Engineer: Which surface of the target, a bacterial DUF952 domain-containing protein, does this nanobody cover?

The target sequence is: MIYHDTSAAEWKAAQEKGQYEAASLPLEGFIHASADARQTEGVLQRYFAGQPNLVKLHIDESKLTHELKWELAPSVNEEFPHIYGPINLDAVVKVEPV

The starting nanobody is: QVQLVESGGALVQPGGSLRLSCAASGFTFSYFSFRWYRQAPGKEREWVALIDYFLGTTSYEDSVKGRFTISRDDARNTVYLQMNSLKPEDTAVYYCAKISLSPTDKDFESWGQGTQVTVSS

Predicted starting complex, target first:
Amino acid sequence: MIYHDTSAAEWKAAQEKGQYEAASLPLEGFIHASADARQTEGVLQRYFAGQPNLVKLHIDESKLTHELKWELAPSVNEEFPHIYGPINLDAVVKVEPV
Amino acid sequence: QVQLVESGGALVQPGGSLRLSCAASGFTFSYFSFRWYRQAPGKEREWVALIDYFLGTTSYEDSVKGRFTISRDDARNTVYLQMNSLKPEDTAVYYCAKISLSPTDKDFESWGQGTQVTVSS
């Protein structure tokens, strides 16, 4: 199980479109995700500080239709899951308010 | 390469208004969220306002809520901060910041040089 935090508005748009795409996908080639609660908590406290209406996507790795790679984030010296393509909606097994 | 240039800071009387601008270059503006920060003399830099890239959703620090408005003009690559009902406590250097797409970066914010706002009674 891996996790991705996004806005409720972005998740709603993904449901209408049929797949989820983050802004990182066209610019970096992948979507950023987190392996566990510790990794997601750090992202929420620093990166999303002050941002309202967030949701946490719970993603079943076995249902992903695009490649998942575990890659080192140099500035924190830790491996994070990166999804190299859009997230198919059936891989999202739970959506939880943050 | 990434440049953020703040302008519009001035000396104003209490109750006055100012509009700050942040001209951005060196990146694809529409993909990014922006924040305004301020730093008063002898104090730590503090968050003031945020505008996200997706629907332009805004959020504000409580002390400026209802008085300040953040906005963006993607056609002009510019972020604005409209400041109304200014108080002496708003005296600070104001900074525009671009939020990176990589949430694991320690330095996920890129900063401008700032513009001075002075509210003097």
């Amino acid at each position: 199980m891996i996790y991705h935090d996004t806005s409720a508005a972005e998740w709603k748009a993904a449901q209408e479109k049929g797949q989820y795409e983050a802004a990182s996908l066209p610019l970096e080639g992948f979507i950023h995700a987190s392996a566990d609660a510790r990794q997601t908590e750090g992202v929420l406290q620093r990166y999303f500080a002050g941002q309202p209406n967030l949701v946490k996507l719970h993603i079943d790795e076995s249902k992903l239709t695009h490649e998942l790679k575990w890659e080192l984030a140099p500035s924190v010296n830790e491996e994070f899951p990166h999804i190299y393509g859009p997230i198919n909606l059936d891989a999202v097994v739970k959506v939880e308010p943050v | 390469q990434v440049q953020l240039v703040e302008s519009g800071g001035a000396l104003v009387q209490p109750g006055g208004s100012l509009r700050l601008s942040c001209a951005a270059s060196g990146f694809t503006f529409s993909y990014f969220s922006f924040r305004w920060y301020r730093q008063a003399p002898g104090k730590e830099r503090e968050w003031v306002a945020l505008i996200d890239y997706f629907l332009g959703t805004t959020s504000y620090e409580d002390s400026v809520k209802g008085r300040f408005t953040i906005s963006r003009d993607d056609a002009r690559n510019t972020v604005y901060l409209q400041m109304n009902s200014l108080k002496p406590e708003d005296t600070a250097v104001y900074y525009c910041a671009k939020i990176s797409l990589s949430p694991t970066d320690k330095d996920f914010e890129s900063w401008g040089q700032g513009t001075q706002v002075t509210v003097s009674s």

Analyst: It covers helical patches around target Ala9 to Ala13 and Ala23 to Leu27, the helix carrying Arg46 and Tyr47, and the loop that follows. The binder's CDR3 also reaches target His32, Ala73, Ser75 and Phe80. Numbering is sequential along each chain, with no antibody scheme. All structures and binding effects here are computed rather than measured.

Engineer: Taking the start as the working design, what does binder phenylalanine 54 to lysine do?

Analyst: It is predicted to weaken binding greatly. Phe54, in CDR2, lies against Ala9, Glu10 and Ala13 of a target helix. The mutant has no reliable modelled pose, but a charged side chain is plausibly a poor cover for those alanines, even with a glutamate nearby.

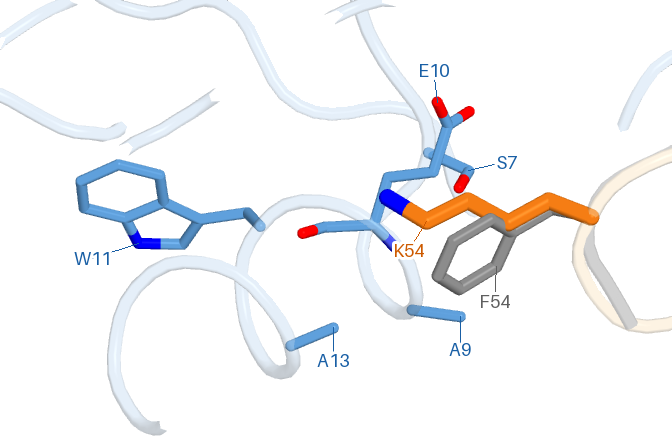
Phenylalanine 54 to lysine is overlaid on the earlier pose, with the old side chain gray, the new one orange, and target residues including Ala9, Glu10 and Ala13 blue. Here and below, any dashes link polar atoms that lie close in one sampled model; a bond that most other predictions lack is treated as absent in the text.

Engineer: And next door, tyrosine 53 to asparagine?

Analyst: That scores far below the working design. Tyr53 hydrogen-bonds to target Glu10 and rests against both it and Ala23. The mutant cannot be placed with confidence; asparagine may be too short to supply that mix of polar and ring contact.

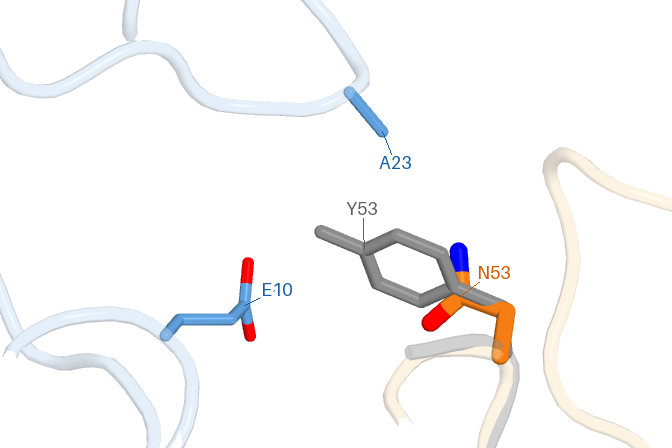
Tyrosine 53 to asparagine is overlaid on the earlier pose beside target Glu10 and Ala23.

Engineer: What about leucine 50 to threonine, also in CDR2?

Analyst: Predicted binding is much weaker. Leu50 only grazes target Ala49 and Gln51, and the mutant's pose is uncertain, so the contacts don't explain the loss. Leucine might help support the binder's own loops.

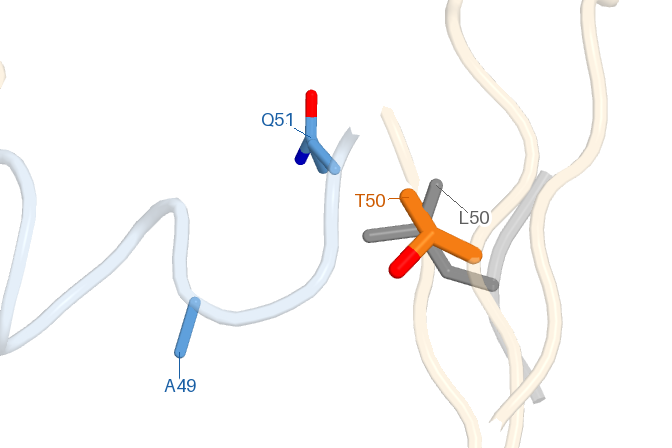
Leucine 50 to threonine is shown near target Ala49 and Gln51.

Engineer: In CDR3, how does phenylalanine 108 to isoleucine fare?

Analyst: It scores far below the working design. Phe108 leans on target Arg46 and Tyr47, and with isoleucine no dependable pose emerges. The starting interface may rely on the ring's broad surface.

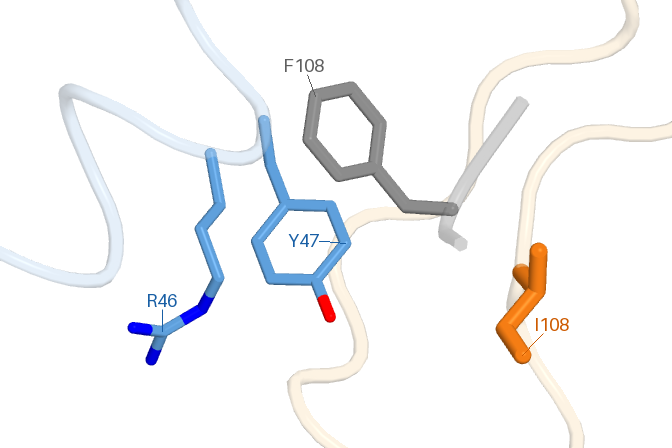
Phenylalanine 108 to isoleucine appears beside target Arg46 and Tyr47.

Engineer: And arginine 35 to leucine, in CDR1?

Analyst: This substitution is predicted to weaken binding sharply. Arg35 hydrogen-bonds to the target backbone at Tyr47 and Ala49. Leucine's side chain cannot do that, which may be why the mutant finds no convincing placement.

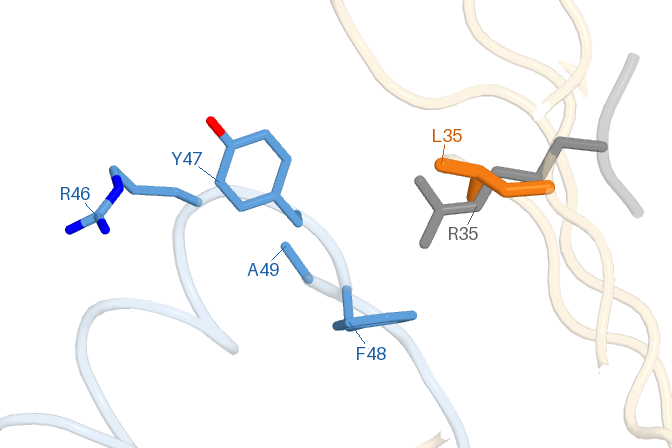
Arginine 35 to leucine is shown with target Arg46 through Ala49.

Engineer: What does threonine 104 to glutamate do in CDR3?

Analyst: It is predicted to strengthen binding, and Glu104 enters the working design. Threonine touches target Ala73 and Phe80. Glutamate stays against Phe80 and extends to His32 and His82, contacting and hydrogen-bonding to both. Its longer reach and carboxylate appear to suit these histidines, whose rings can donate hydrogen bonds.

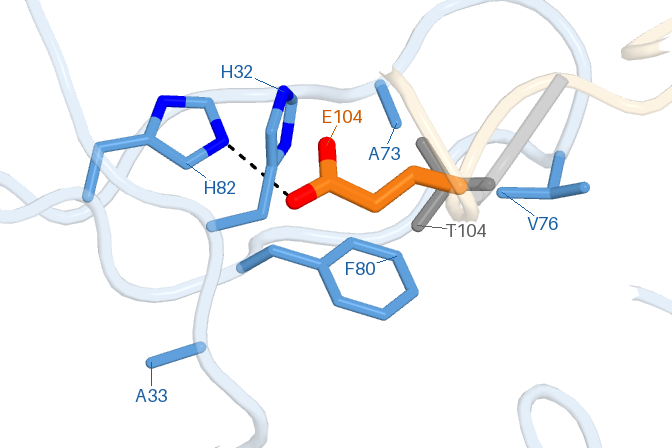
Threonine 104 to glutamate sits among target His32, Ala73, Phe80 and His82.

Engineer: On that background, what about arginine 35 to lysine?

Analyst: The mutant scores below the working design. Lysine keeps the bond to the backbone of target Ala49 but loses the one to Tyr47, probably because its amine cannot span what arginine's branched head does. CDR3 changes too: Glu104 gains contacts, but Ser100 loses its bond to target Tyr47, and Leu101 leaves target Ser24 and Leu27.

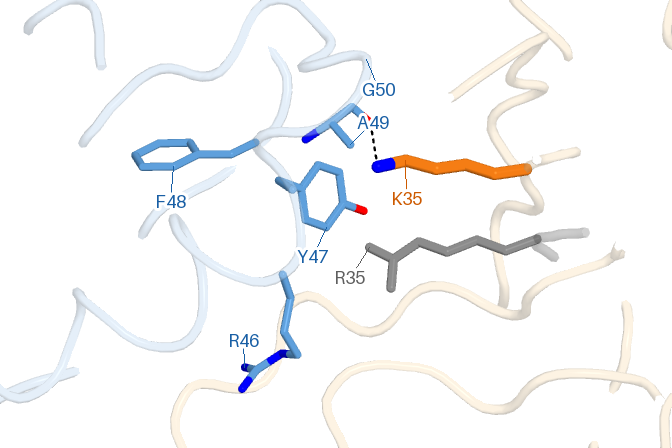
Arginine 35 to lysine appears with target Arg46 through Gly50.

Engineer: How about serine 100 to arginine, in CDR3?

Analyst: It is predicted to weaken binding. Either residue bonds to target Tyr47 through its own backbone, so the larger side chain adds no contact. Meanwhile binder Leu101 loses its backbone hydrogen bond to target His32, suggesting that arginine disturbs the loop.

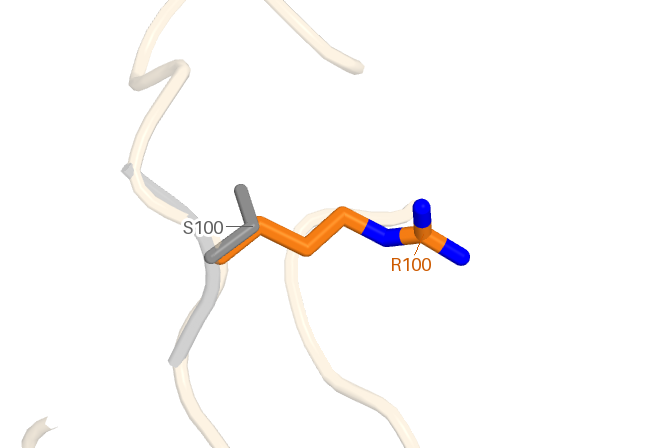
Serine 100 to arginine is shown with no target residue close enough to draw.

Engineer: Further along that loop, proline 103 to tyrosine?

Analyst: That scores below the working design. Proline nestles against target His32, Val43 and Tyr47. Tyrosine keeps these and adds His4, Phe48 and a backbone bond to Arg46. Nearby bonds rearrange, with binder Ser102 replacing Ser100 as a partner of target Tyr47. Proline's rigidity may be worth more than the added contact.

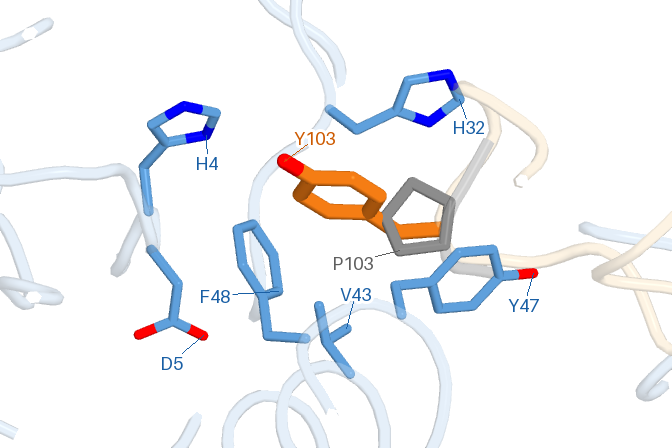
Proline 103 to tyrosine sits among target His4, His32, Val43, Tyr47 and Phe48.

Engineer: And lysine 106 to histidine?

Analyst: Predicted binding is essentially unchanged, and lysine stays. Histidine gives up the packing against target Ser75 but retains the hydrogen bond to it from the CDR3 backbone, which may be the part that matters.

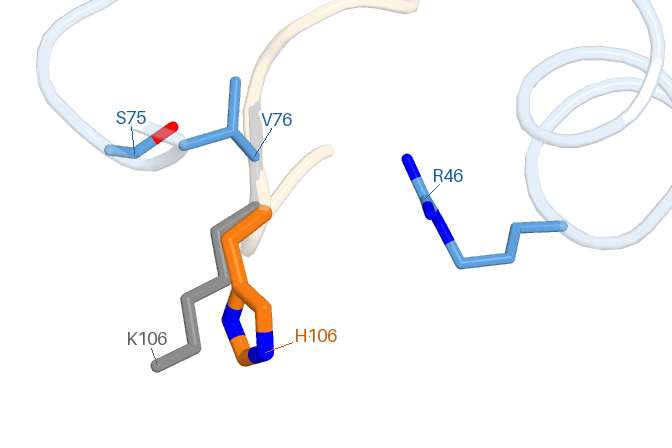
Lysine 106 to histidine is shown near target Arg46, Ser75 and Val76.

Engineer: What happens with arginine 35 to tyrosine?

Analyst: It scores far below the working design. The bonds to the target backbone give way to ring contact with Phe48, and the binder shifts. Framework Trp47 picks up target Phe48 and Gln51, but CDR2 loses contacts at Leu50, Leu55 and Ser59. Taken with leucine and lysine, this suggests the site needs arginine's particular hydrogen-bonding geometry.

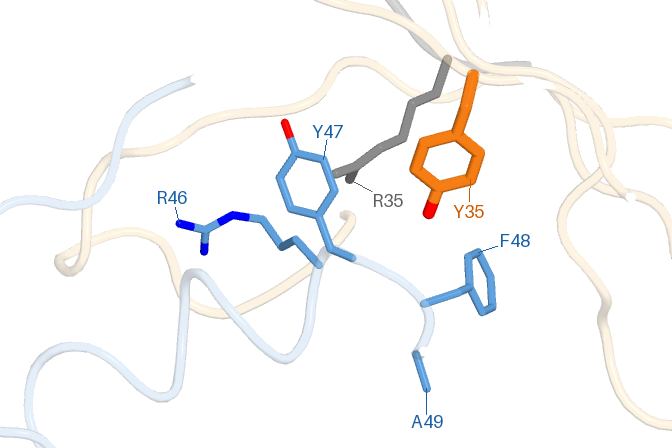
Arginine 35 to tyrosine appears beside target Tyr47, Phe48 and Ala49.

Engineer: And glutamate 104 to arginine?

Analyst: The charge reversal is predicted to weaken binding. Arginine still bonds to target His32, reaches the backbone of Ala33, and lies against Ala73 and Phe80. However, it loses His82, and binder Leu101 loses its bond to target His32. An acceptor seems a better match for the histidine pair than a bulky donor.

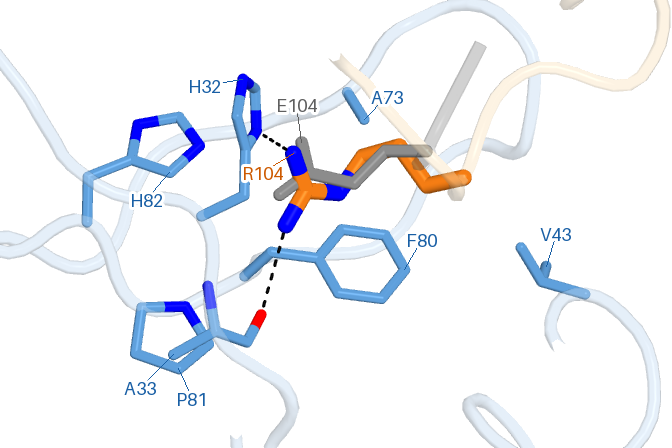
Glutamate 104 to arginine sits among target His32, Ala33, Phe80 and His82.

Engineer: What about serine 102 to arginine, in the same loop?

Analyst: It scores about level with the working design and is not kept. Serine makes only glancing contact, whereas arginine lies along target Glu28 and His32 and forms a salt bridge with Glu28. The cost of ordering and desolvating arginine may cancel that gain, as may the lost packing between binder Glu104 and target His82.

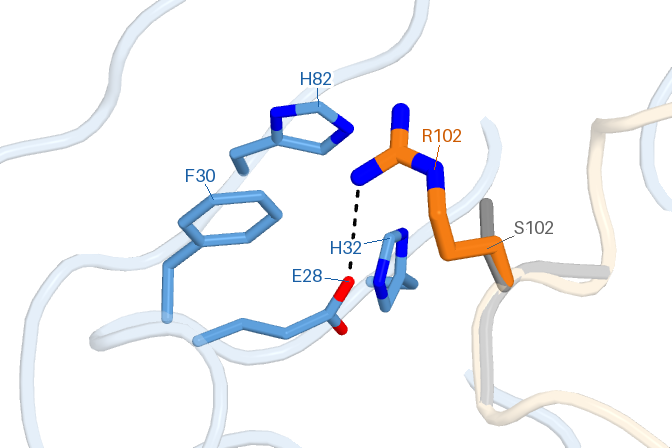
Serine 102 to arginine is shown with target Glu28, Phe30, His32 and His82.

Engineer: How does isoleucine 99 to methionine fare, near the start of CDR3?

Analyst: This mutant scores above the working design and replaces it. Both side chains rest on target Tyr47, and the only added contact is between binder Leu50 and target Gly50. Flexible, unbranched methionine may fit the ring better and let the binder settle, though the contacts alone don't establish that.

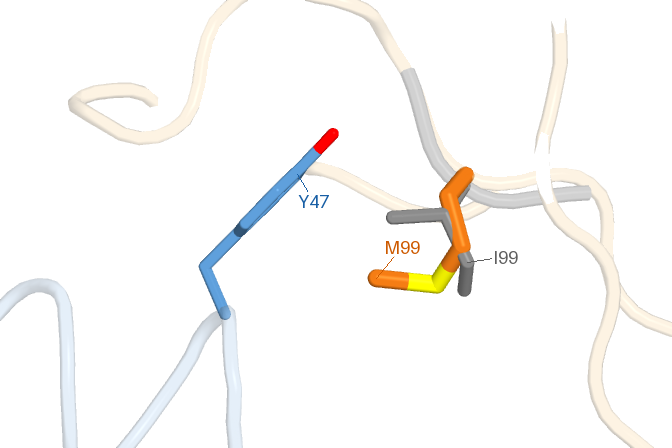
Isoleucine 99 to methionine appears beside target Tyr47.

Engineer: Back in CDR2, leucine 55 to aspartate?

Analyst: It is predicted to strengthen binding, so Asp55 is carried forward. Aspartate largely gives up leucine's contact with target Ala9. Elsewhere, binder Asp52 gains a hydrogen bond to target Gln51, and binder Thr57 meets target Pro52. The benefit may come from CDR2 reseating on that loop, even though Asp52 now sits near the like charge of target Glu10.

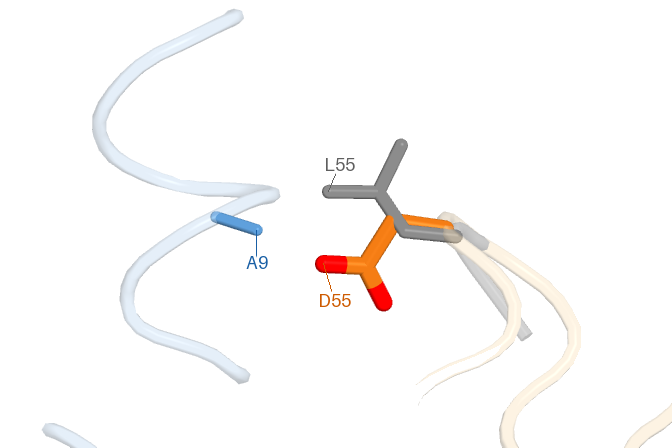
Leucine 55 to aspartate is shown near target Ala9.

Engineer: And methionine 99 to glutamate?

Analyst: Predicted binding weakens greatly. Glutamate still touches target Tyr47, but binder Leu50 and Thr57 lose their contacts with target Gly50 and Pro52, respectively. Since isoleucine and methionine are both nonpolar, the likely cost is partly burying a charge against the ring.

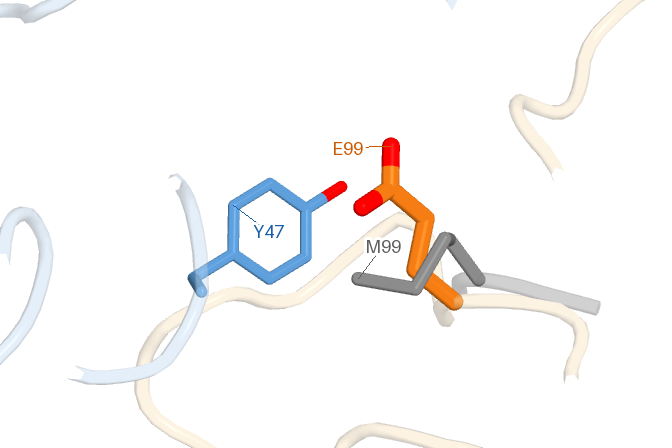
Methionine 99 to glutamate appears beside target Tyr47.

Engineer: What does phenylalanine 108 to isoleucine do in the present working design?

Analyst: Here it scores about the same, and phenylalanine stays. Isoleucine keeps the contacts with target Arg46 and Tyr47. The backbone of binder Lys106 gains a bond to target Arg46, while binder Ser59 slips off target Pro52. This substitution is very costly in the starting design, so the intervening changes perhaps make the interface less dependent on the ring.

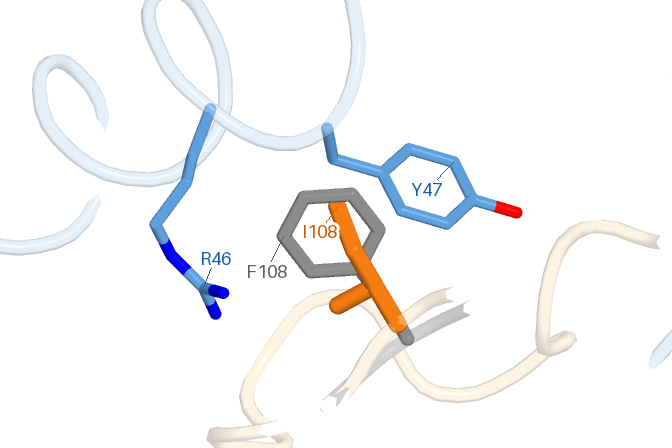
Phenylalanine 108 to isoleucine is shown with target Arg46 and Tyr47.

Engineer: And threonine 58 to lysine, in CDR2?

Analyst: It makes no clear difference to predicted binding, so threonine remains. Thr58 only brushes target Pro52, and lysine finds no lasting partner, as would fit a position at the interface's edge.

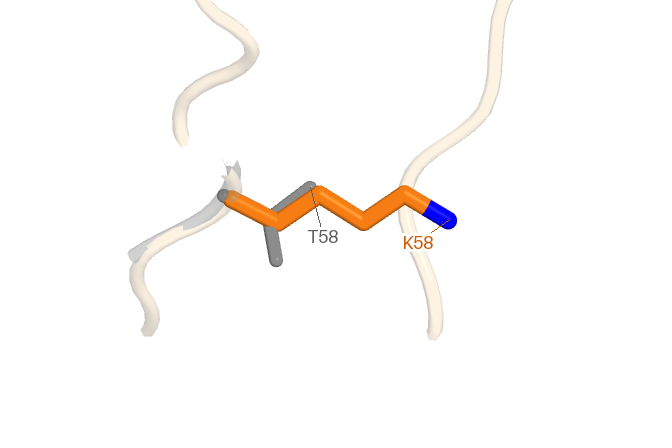
Threonine 58 to lysine appears with no target residue near enough to draw.

Engineer: Which design ranks highest overall?

Analyst: The one combining threonine 104 to glutamate, isoleucine 99 to methionine and leucine 55 to aspartate. It scores far above the start, and its interface is predicted with confidence.

Its sequence is: QVQLVESGGALVQPGGSLRLSCAASGFTFSYFSFRWYRQAPGKEREWVALIDYFDGTTSYEDSVKGRFTISRDDARNTVYLQMNSLKPEDTAVYYCAKMSLSPEDKDFESWGQGTQVTVSS

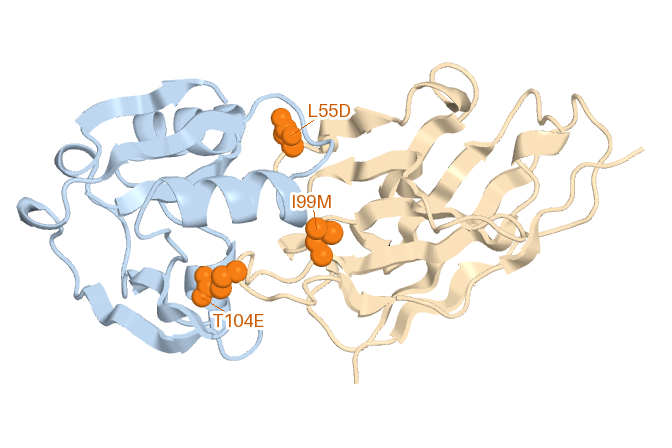
The whole final complex shows the target in pale blue and the binder in pale orange, with binder Asp55, Met99 and Glu104 as orange spheres.

Engineer: So what does this target want from a binder?

Analyst: Around target Tyr47, the predictions favor arginine at binder position 35 to bond to the target backbone, and a nonpolar side chain at 99, with methionine the best tried. Phenylalanine is the safer choice at 108, since tolerance of isoleucine depends on the background. For target His32 and His82, they favor glutamate at binder 104, beside proline at 103. In CDR2 they favor the aromatic Tyr53 and Phe54 against the target helices, leucine at 50, and aspartate over leucine at 55.

On the binder, they argue against lysine at 54, glutamate at 99, arginine at 100 or 104, and replacing Arg35. The substitutions tried at 58, 102 and 106 change little. Extra contacts or a new salt bridge do not by themselves improve predicted binding, so each substitution is best judged together with what it does to the neighboring loops.